A binder for this site has to solve two problems at once. The exposed strand running from C74 to R84 offers backbone groups that want pairing, while around it lie greasy and aromatic surfaces (L53, M62, W75, W82), two histidines (H55, H108) and scattered charges. The target is an SCP domain-containing protein from Alphaproteobacteria.

Target sequence: MTTLPDLPKTEIAIIQMTNAFRREQKLGTLSSNKQLAAAARAYAAYLAKTGALSHTADGRSMDARVRAQGYRFCWLAENLSWRRDQKGYSTSALAGTVVTGWKNSPGHRANMASPKVTQIGVGVARAPGETPTFYSVQIMGRPPGAGCPEVPRR

The binder is a 70-residue miniprotein. Its second strand, roughly residues 43 to 52, lies along the target strand, with helix 1 and strand 3 adding side-chain contacts on either side.

Starting design: MSAWDEERDLTLPADEVEGLTIEEIRAALRERAGLDDDDDFEIMQASPAIGQNDDGEFRPGDYFIRYRRR

The two are predicted to dock like this:
């Protein structure tokens, strides 16, 4: 018996669980951003298609990918996740295990708990093949403003 | 088929696994955890992170892995 998630609903659940974690940490919630979501979905699809798992798998840096979507930023962070289980996942189970794994990892947890970010975008994609395999991309950012200048293009 | 043991966590320095596929990470995990070819294990999660520091530079975090064996 194989259970498969609704991927757009998984993306929403990841955002909700990220903001639940931030509320527990007494931080402001992150608002969804369409440009970050587009970057995250495109990268998750790329990772799922190629089987790669790195922040530079497509030959670009994270900042280049969000700039290609038109997102300007003074702060940016990215968490990735690869998950696989022969039994698959429900929507809530996939979102839960992804976020719990990030919370249990100091670098990922620090990204989600950053007081510097105000916006979020999430993408989740399923890799081809029989064993249910999912790539998740979480991008958190802050647009430029007073006291937070835009990061220059390199 | 034996039951899987509880999931275990391992972190790897990002520079040691940069650019690796899941299969290449699986080989690195086997070596680092002291598992031989006869040990049955699987990666349940692999997670790299990258964040910005106060100098504006993007710095990778450690690579987080959850795995189980039987």
């Amino acid at each position: 018996m194989t259970t498969l998630p609704d991927l757009p609903k998984t993306e929403i659940a990841i955002i909700q669980m990220t903001n639940a974690f931030r509320r527990e940490q007494k931080l402001g919630t992150l608002s969804s951003n369409k440009q970050l979501a587009a970057a995250a979905r495109a990268y998750a699809a790329y990772l799922a298609k190629t089987g790669a798992l790195s922040h530079t798998a497509d030959g670009r840096s994270m900042d280049a990918r969000v700039r290609a979507q038109g997102y300007r930023f003074c702060w940016l962070a990215e968490n990735l996740s690869w998950r696989r289980d022969q039994k698959g996942y429900s929507t809530s189970a996939l979102a839960g295990t992804v976020v719990t794994g990030w919370k249990n990892s100091p670098g990922h947890r620090a990204n989600m708990a950053s007081p510097k970010v105000t916006q979020i975008g999430v993408g989740v994609a399923r890799a081809p093949g029989e064993t249910p395999t999912f790539y998740s991309v979480q991008i958190m950012g802050r647009p430029p403003g007073a006291g937070c200048p835009e990061v220059p293009r390199r | 088929m034996s039951a899987w043991d509880e999931e275990r966590d391992l972190t790897l320095p990002a520079d040691e696994v940069e650019g690796l596929t899941i299969e290449e990470i699986r080989a690195a995990l086997r070596e680092r955890a002291g598992l031989d070819d006869d040990d049955d294990f699987e990666i349940m999660q692999a997670s790299p992170a990258i964040g910005q520091n106060d100098d504006g530079e993007f710095r990778p975090g450690d690579y987080f892995i959850r795995y189980r064996r039987r």

Structures and binding outcomes here are all computed, not measured. Each design is compared with the template, the best design so far, and replaces it only if predicted to bind better.

Design 1: G19A+I50P+Q52E+Y63H

Bottom line on G19A+I50P+Q52E+Y63H: poorer predicted binding. In the template, I50 pairs backbone to backbone with the target's E78 and lies against H55 and M62. Q52 pairs with L76 and also bonds through its side chain to the backbone of C74 and L76, while Y63 reaches the backbone of L53. G19 makes only slight contact with S54. The mutant's modelled placement is too uncertain to read new contacts. Proline lacks the backbone N–H used in strand pairing, so I50P may contribute, though the four mutations are not separated. The template stays.

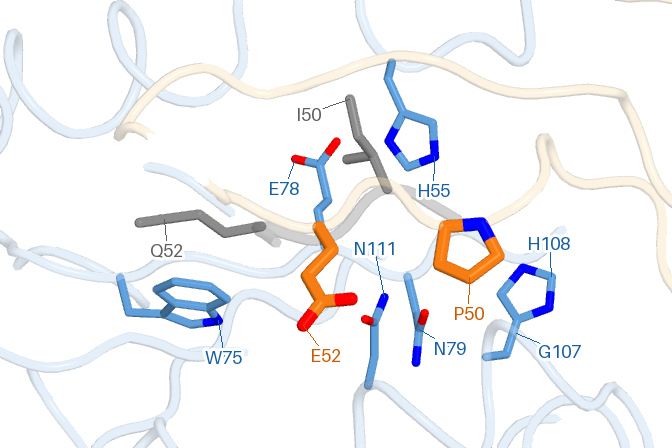
Binder mutations I50P and Q52E near target residues H55, W75, E78 and N111, with the old side chains gray, the new ones orange and the target's residues blue. These views use one predicted model apiece and draw its polar contacts as dashes; the description keeps to bonds found in a majority of the models.

Design 2: E18Q+A46P+P48M+A49V

Relative to the template, E18Q+A46P+P48M+A49V is likely detrimental to binding the target, by prediction. E18 hydrogen-bonds to the target's T56, A46 pairs with W82 through its backbone, P48 pairs with L80 and touches L53 and H55, and A49 lies against H108. Again the model gives no dependable placement for the mutant. Proline at 46 probably disturbs the pairing with W82, but its share of the loss is unknown. The template is unchanged.

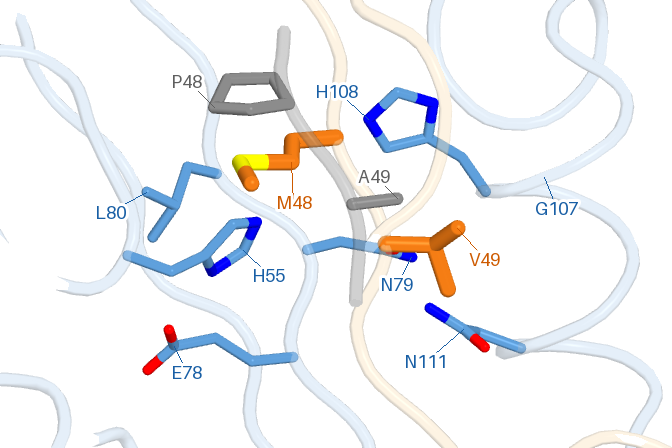
P48M and A49V, with the variant laid onto the earlier design's pose, near target residues H55, L80, H108 and N111.

Design 3: G51F

Mutant: G51F; predicted classification: affinity-neutral. G51, in strand 2, has only marginal contact with the target's L76, A77 and N111, and F51 has the same. The one listed gain is elsewhere, a hydrogen bond from E18 to S54. The large ring apparently finds little extra surface here. The mutation is not carried forward.

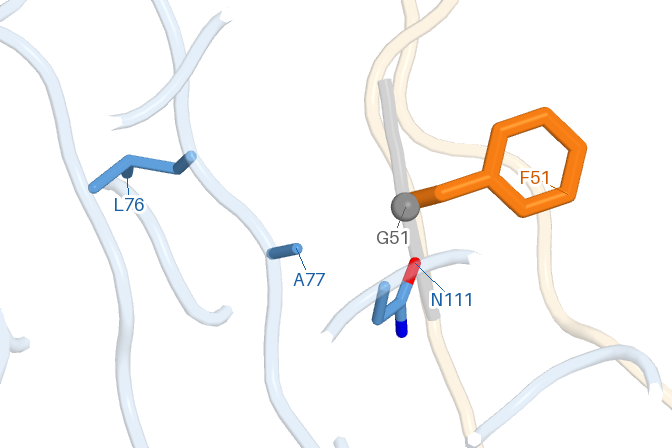
G51F beside target residues L76, A77 and N111.

Design 4: I22F

When I22F is modelled, the complex with the target is stabilized. Residue 22 sits on helix 1, where isoleucine rests against the target's L53 and W82. Phenylalanine keeps W82 but loses L53. An aromatic ring facing tryptophan is a reasonable match, yet the contact list shrinks, so it does not really explain the predicted gain. F22 enters the template.

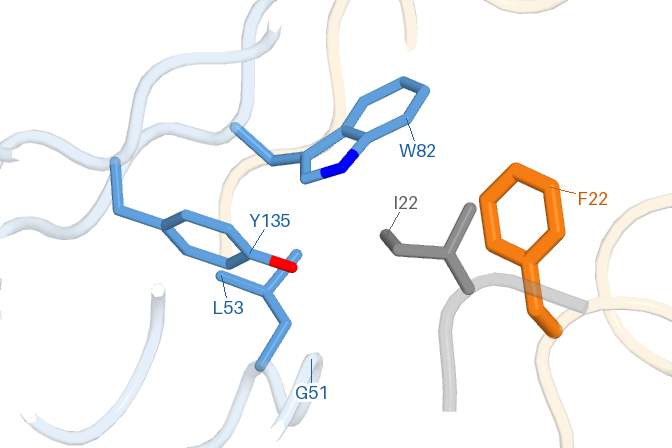
I22F near target residues G51, L53, W82 and Y135.

Design 5: Q45E+A49I+I50V+Q52R

Q45E+A49I+I50V+Q52R is likely a large setback, with binding predicted to be far weaker. The template's Q45 hydrogen-bonds to the target's S81 and R83, A49 and I50 bond through their backbones to H55, and Q52 uses its side-chain amide on the backbone of C74 and L76. The mutant's contacts cannot be read reliably. Arginine lacks that amide, which may matter at 52, but no single mutation can be blamed. The template stays.

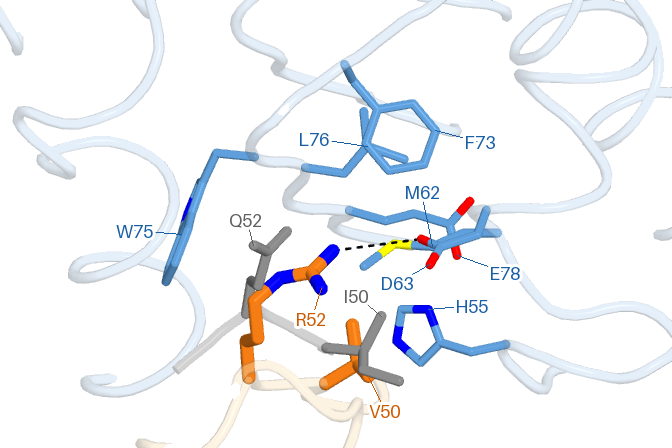
I50V and Q52R near target residues H55, M62, D63, W75, L76 and E78.

Design 6: F22L+M44F+G51A+D54N

It is binding to the target that is assessed for F22L+M44F+G51A+D54N; the variant is predicted to bind far less strongly than the template. L22 touches both L53 and W82, and A51 behaves like glycine. M44, however, had backbone bonds to the target's R83 and R84, and F44 merely grazes them. N54 loses its slight contact with K116. Elsewhere, the E7 salt bridge with R83 and the I50 backbone bond to H55 disappear, while Y63 bonds to the backbone of L53. Removing a negative charge near K116 may hurt, but the mutations came together. The template is kept.

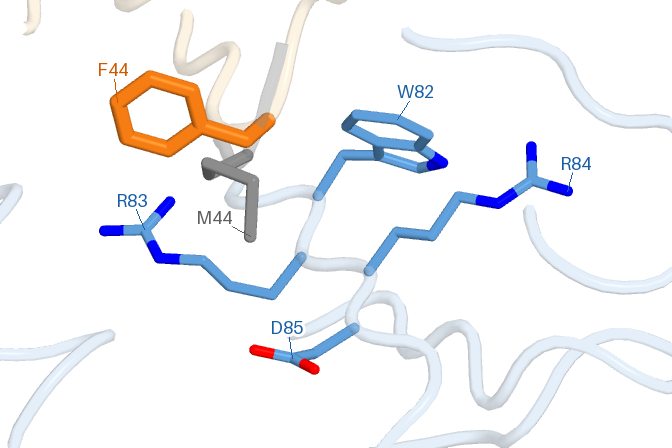
M44F near target residues W82, R83, R84 and D85.

Design 7: P48T+A49S+I50Q+E57K

Bottom line on P48T+A49S+I50Q+E57K: improved predicted binding. T48 keeps every contact of proline: L53, H55, L80 and H108. S49 adds a backbone bond to H108 beside the one to H55. Q50 keeps its pairing with E78 and its backbone bonds to H55 and N111, but no longer lies against E78. K57, like E57, has no steady target contact. Elsewhere, A46 bonds to R83 and Y63 touches L53, while M44 loses its backbone bonds and E7 its salt bridge. Gains and losses nearly balance, so the contacts do not fully explain the result. All four mutations join the template.

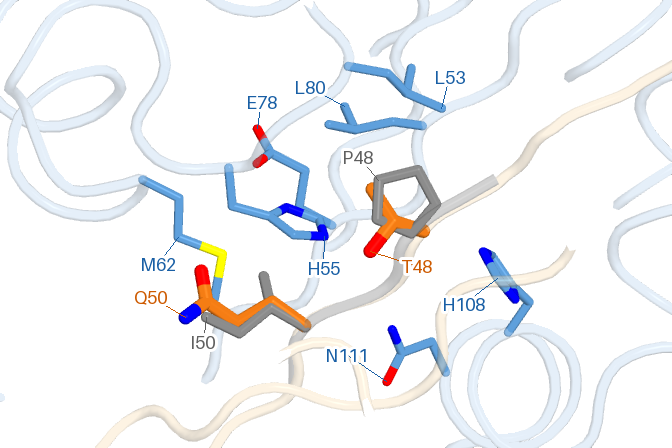
P48T and I50Q near target residues L53, H55, M62, E78, L80, H108 and N111.

Design 8: F22G+Q45E+S49A+D62Y

Relative to the template, F22G+Q45E+S49A+D62Y is likely detrimental to binding the target, by prediction. F22 now lies against the target's L53, W82 and Y135, and G22 touches nothing steadily. E45 trades a hydrogen bond to T97 for a salt bridge with R83. A49 keeps the contacts of serine, and Y62 keeps the side-chain bond to the backbone of G107 while adding contact there. Glycine has no side chain to cover the greasy patch, which is the likeliest, though unisolated, cause. The template stays.

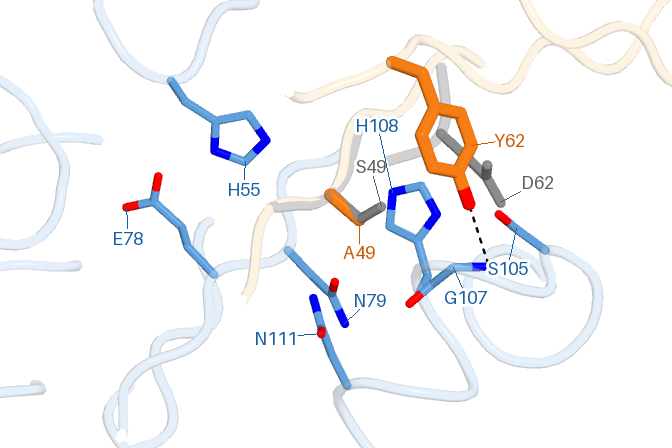
S49A and D62Y near target residues H55, S105, G107, H108 and N111.

Design 9: T48H

Mutant: T48H; predicted classification: affinity-reducing. H48 has the same listed contacts as T48: it touches L53, H55 and L80, pairs with L80, and bonds through its backbone to H55 and H108. The contacts therefore do not explain the loss. Threonine is kept.

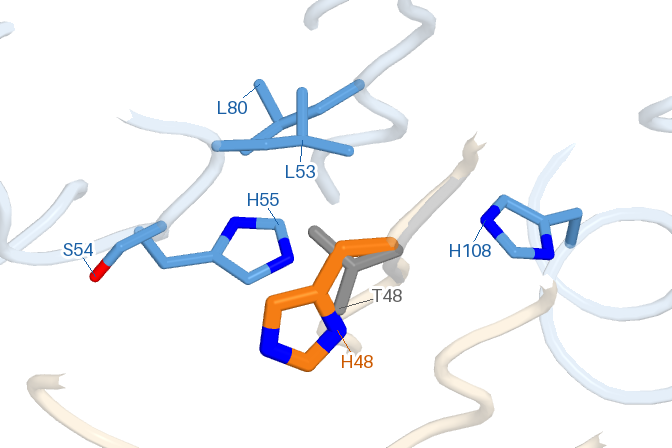
T48H near target residues L53, S54, H55, L80 and H108.

Design 10: T48S+G51E+F58V+D62N

When T48S+G51E+F58V+D62N is modelled, the complex with the target is destabilized. S48 gains a hydrogen bond to H55 but loses L53 and the backbone bond to H55. E51 gains a hydrogen bond to W75. F58, in strand 3, lies against the target's M62, D63, F73 and L76, whereas V58 reaches only M62. N62 loses the bond to the backbone of G107. Valine's smaller size probably leaves part of this surface uncovered, though the effect is not isolated. The template is unchanged.

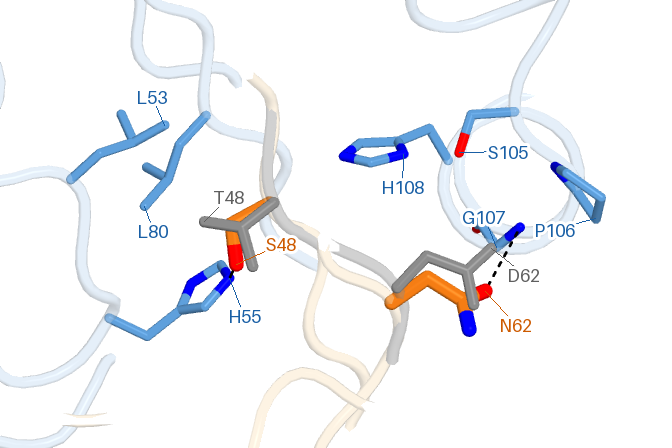
T48S and D62N near target residues L53, H55, L80, P106, G107 and H108.

Design 11: S49D

S49D is likely a wash in predicted binding. D49 keeps the backbone bonds to the target's H55 and H108, lies against H108 and also touches G107. F64 gains contact with S105, and T48 loses L53. Since the backbone supplies the main bonds at 49, the side chain may matter little. Serine stays in the template.

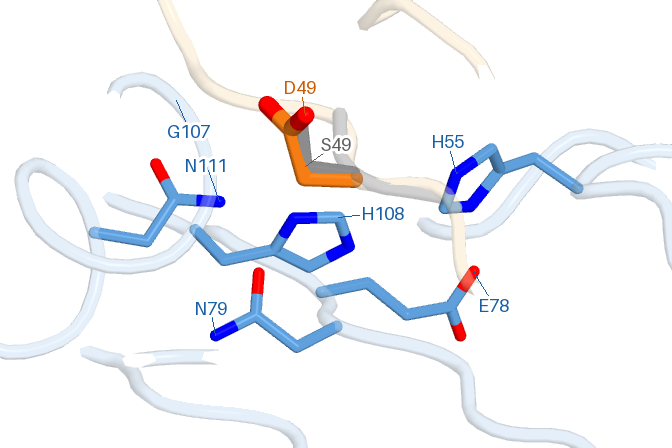
S49D near target residues H55, E78, N79, G107, H108 and N111.

Design 12: M44E+T48L+Q52Y+F58M

It is binding to the target that is assessed for M44E+T48L+Q52Y+F58M; the variant is predicted to bind less strongly than the template. E44 gains backbone pairing with R84. L48 loses L53 and the backbone bond to H55. Y52 gives up the side-chain bonds to the backbone of C74 and L76, gaining a hydrogen bond to D63 and contact with V151. M58 keeps only M62, and D54 loses its salt bridge with K116. The narrower contact at 58 is one plausible cause among several. The template stays.

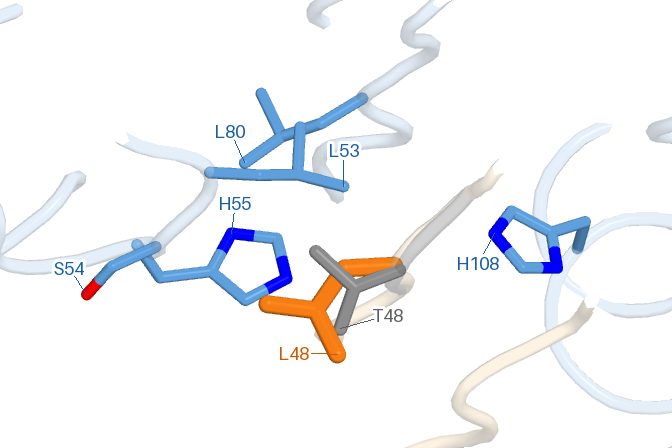
T48L near target residues L53, S54, H55, L80 and H108.

Design 13: F58Y

Bottom line on F58Y: predicted binding unaffected. Y58 still lies against the target's M62 and D63, and gives up F73 and L76. In return its side chain hydrogen-bonds to D63, including the backbone. The polar hydroxyl may thus offset the lost greasy contact. Phenylalanine stays in the template.

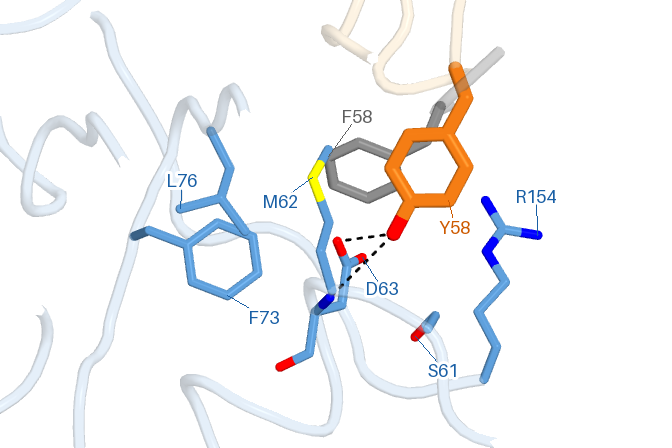
F58Y near target residues M62, D63, F73 and L76.

Design 14: F22I

Relative to the template, F22I is likely beneficial for binding the target, by prediction. Isoleucine, the original residue, returns to a binder whose strand 2 has since changed. It keeps L53 and W82, loses Y135, and pairs through its backbone with the target's G51. T21 also touches G51, and M44 pairs with R84. The added backbone bonding may outweigh the lost aromatic contact. I22 enters the template.

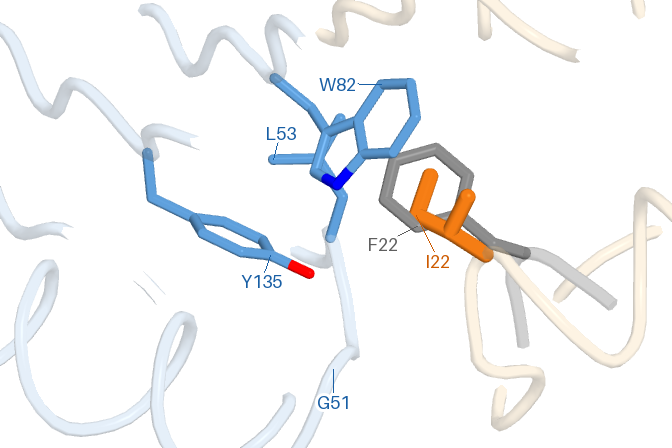
F22I near target residues G51, L53, W82 and Y135.

Design 15: M44Q

Mutant: M44Q; predicted classification: affinity-neutral. M44 pairs through its backbone with the target's R84; Q44 has only light contact with W82, R83 and R84. Losing the pairing at no predicted cost suggests that this end of the strand contributes little. Methionine is retained.

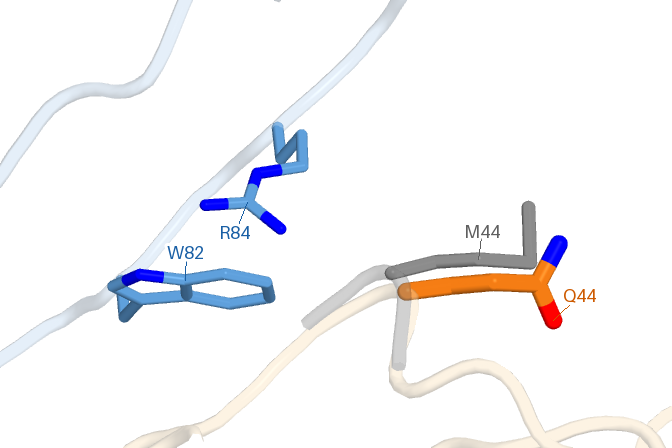
M44Q near target residues W82 and R84.

Design 16: D37P+S49A+Q50I+Y63R

When D37P+S49A+Q50I+Y63R is modelled, the stability of the complex with the target is unaffected, but the binder sits differently. A49 now touches W75 and A77, I50 pairs with L76 and lies against M62 and V151, and R63 hydrogen-bonds to S54 and T56. P37, like D37, has no steady contact. Because the whole placement shifts, the result says little about any one side chain. The template stays.

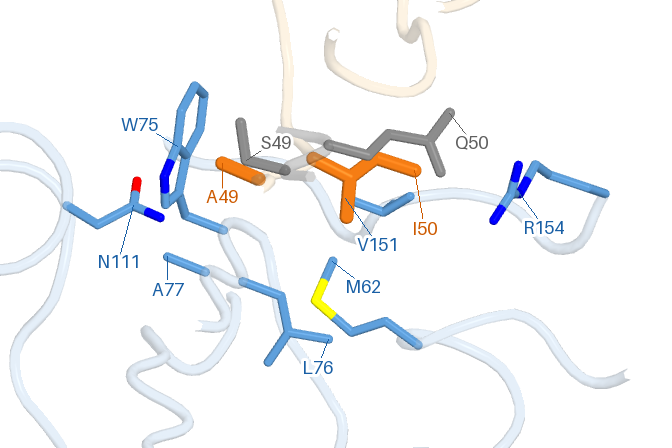
Q50I and S49A, with the old binder laid onto the new pose, near target residues M62, W75, L76, A77 and V151.

Design 17: E18N+I22Y+Q50L+N53S

E18N+I22Y+Q50L+N53S is likely a setback in predicted binding. N18 loses the hydrogen bond to the target's T56. Y22 touches W82 and R84 but gives up L53 and the backbone pairing with G51. L50 keeps H55, M62, E78 and N111, losing only the backbone bond to H55, and S53 matches N53. Asparagine is shorter than glutamate and may not reach T56, though other mutations could share the blame. The template stands.

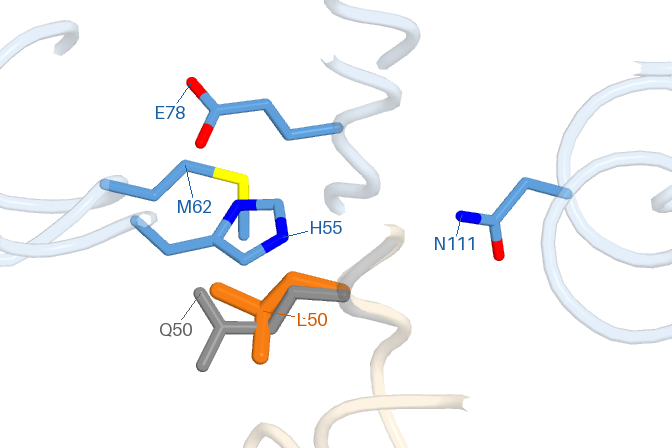
Q50L near target residues H55, M62, E78 and N111.

What the target wants

The best design overall is the one made by F22I. It is predicted to bind far better than the start, from which it differs only by P48T, A49S, I50Q and E57K, since position 22 has gone to phenylalanine and back.

Final design: MSAWDEERDLTLPADEVEGLTIEEIRAALRERAGLDDDDDFEIMQASTSQGQNDDGKFRPGDYFIRYRRR

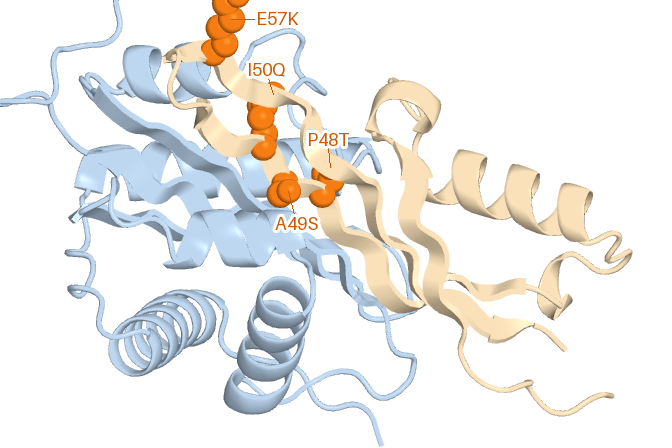
The whole final complex, with the target pale blue, the binder pale orange and the side chains that differ from the start shown as orange spheres.

The predictions favor a binder strand whose backbone pairs with the target at L76, E78, L80 and W82, through binder residues 52, 50, 48 and 46. Proline at 46 or 50 is best avoided, although each was tried only in a losing group. Position 48 favors threonine: histidine alone is worse, and serine and leucine appear only in weaker groups. Position 49 accepts serine or aspartate equally. At 52, glutamine suits the exposed backbone of C74 and L76, and every group replacing it fares worse.

Position 22 needs a greasy side chain against L53 and W82. Whether isoleucine or phenylalanine is better depends on the rest of the binder, and glycine looks poor. Position 58 favors a broad aromatic, phenylalanine or tyrosine, over M62 and D63; valine and methionine look weaker, but only within groups. Acidic residues at 18 and 54 suit T56 and K116, again with support only from groups. Positions 44 and 51 are more forgiving, as M44Q and G51F change little.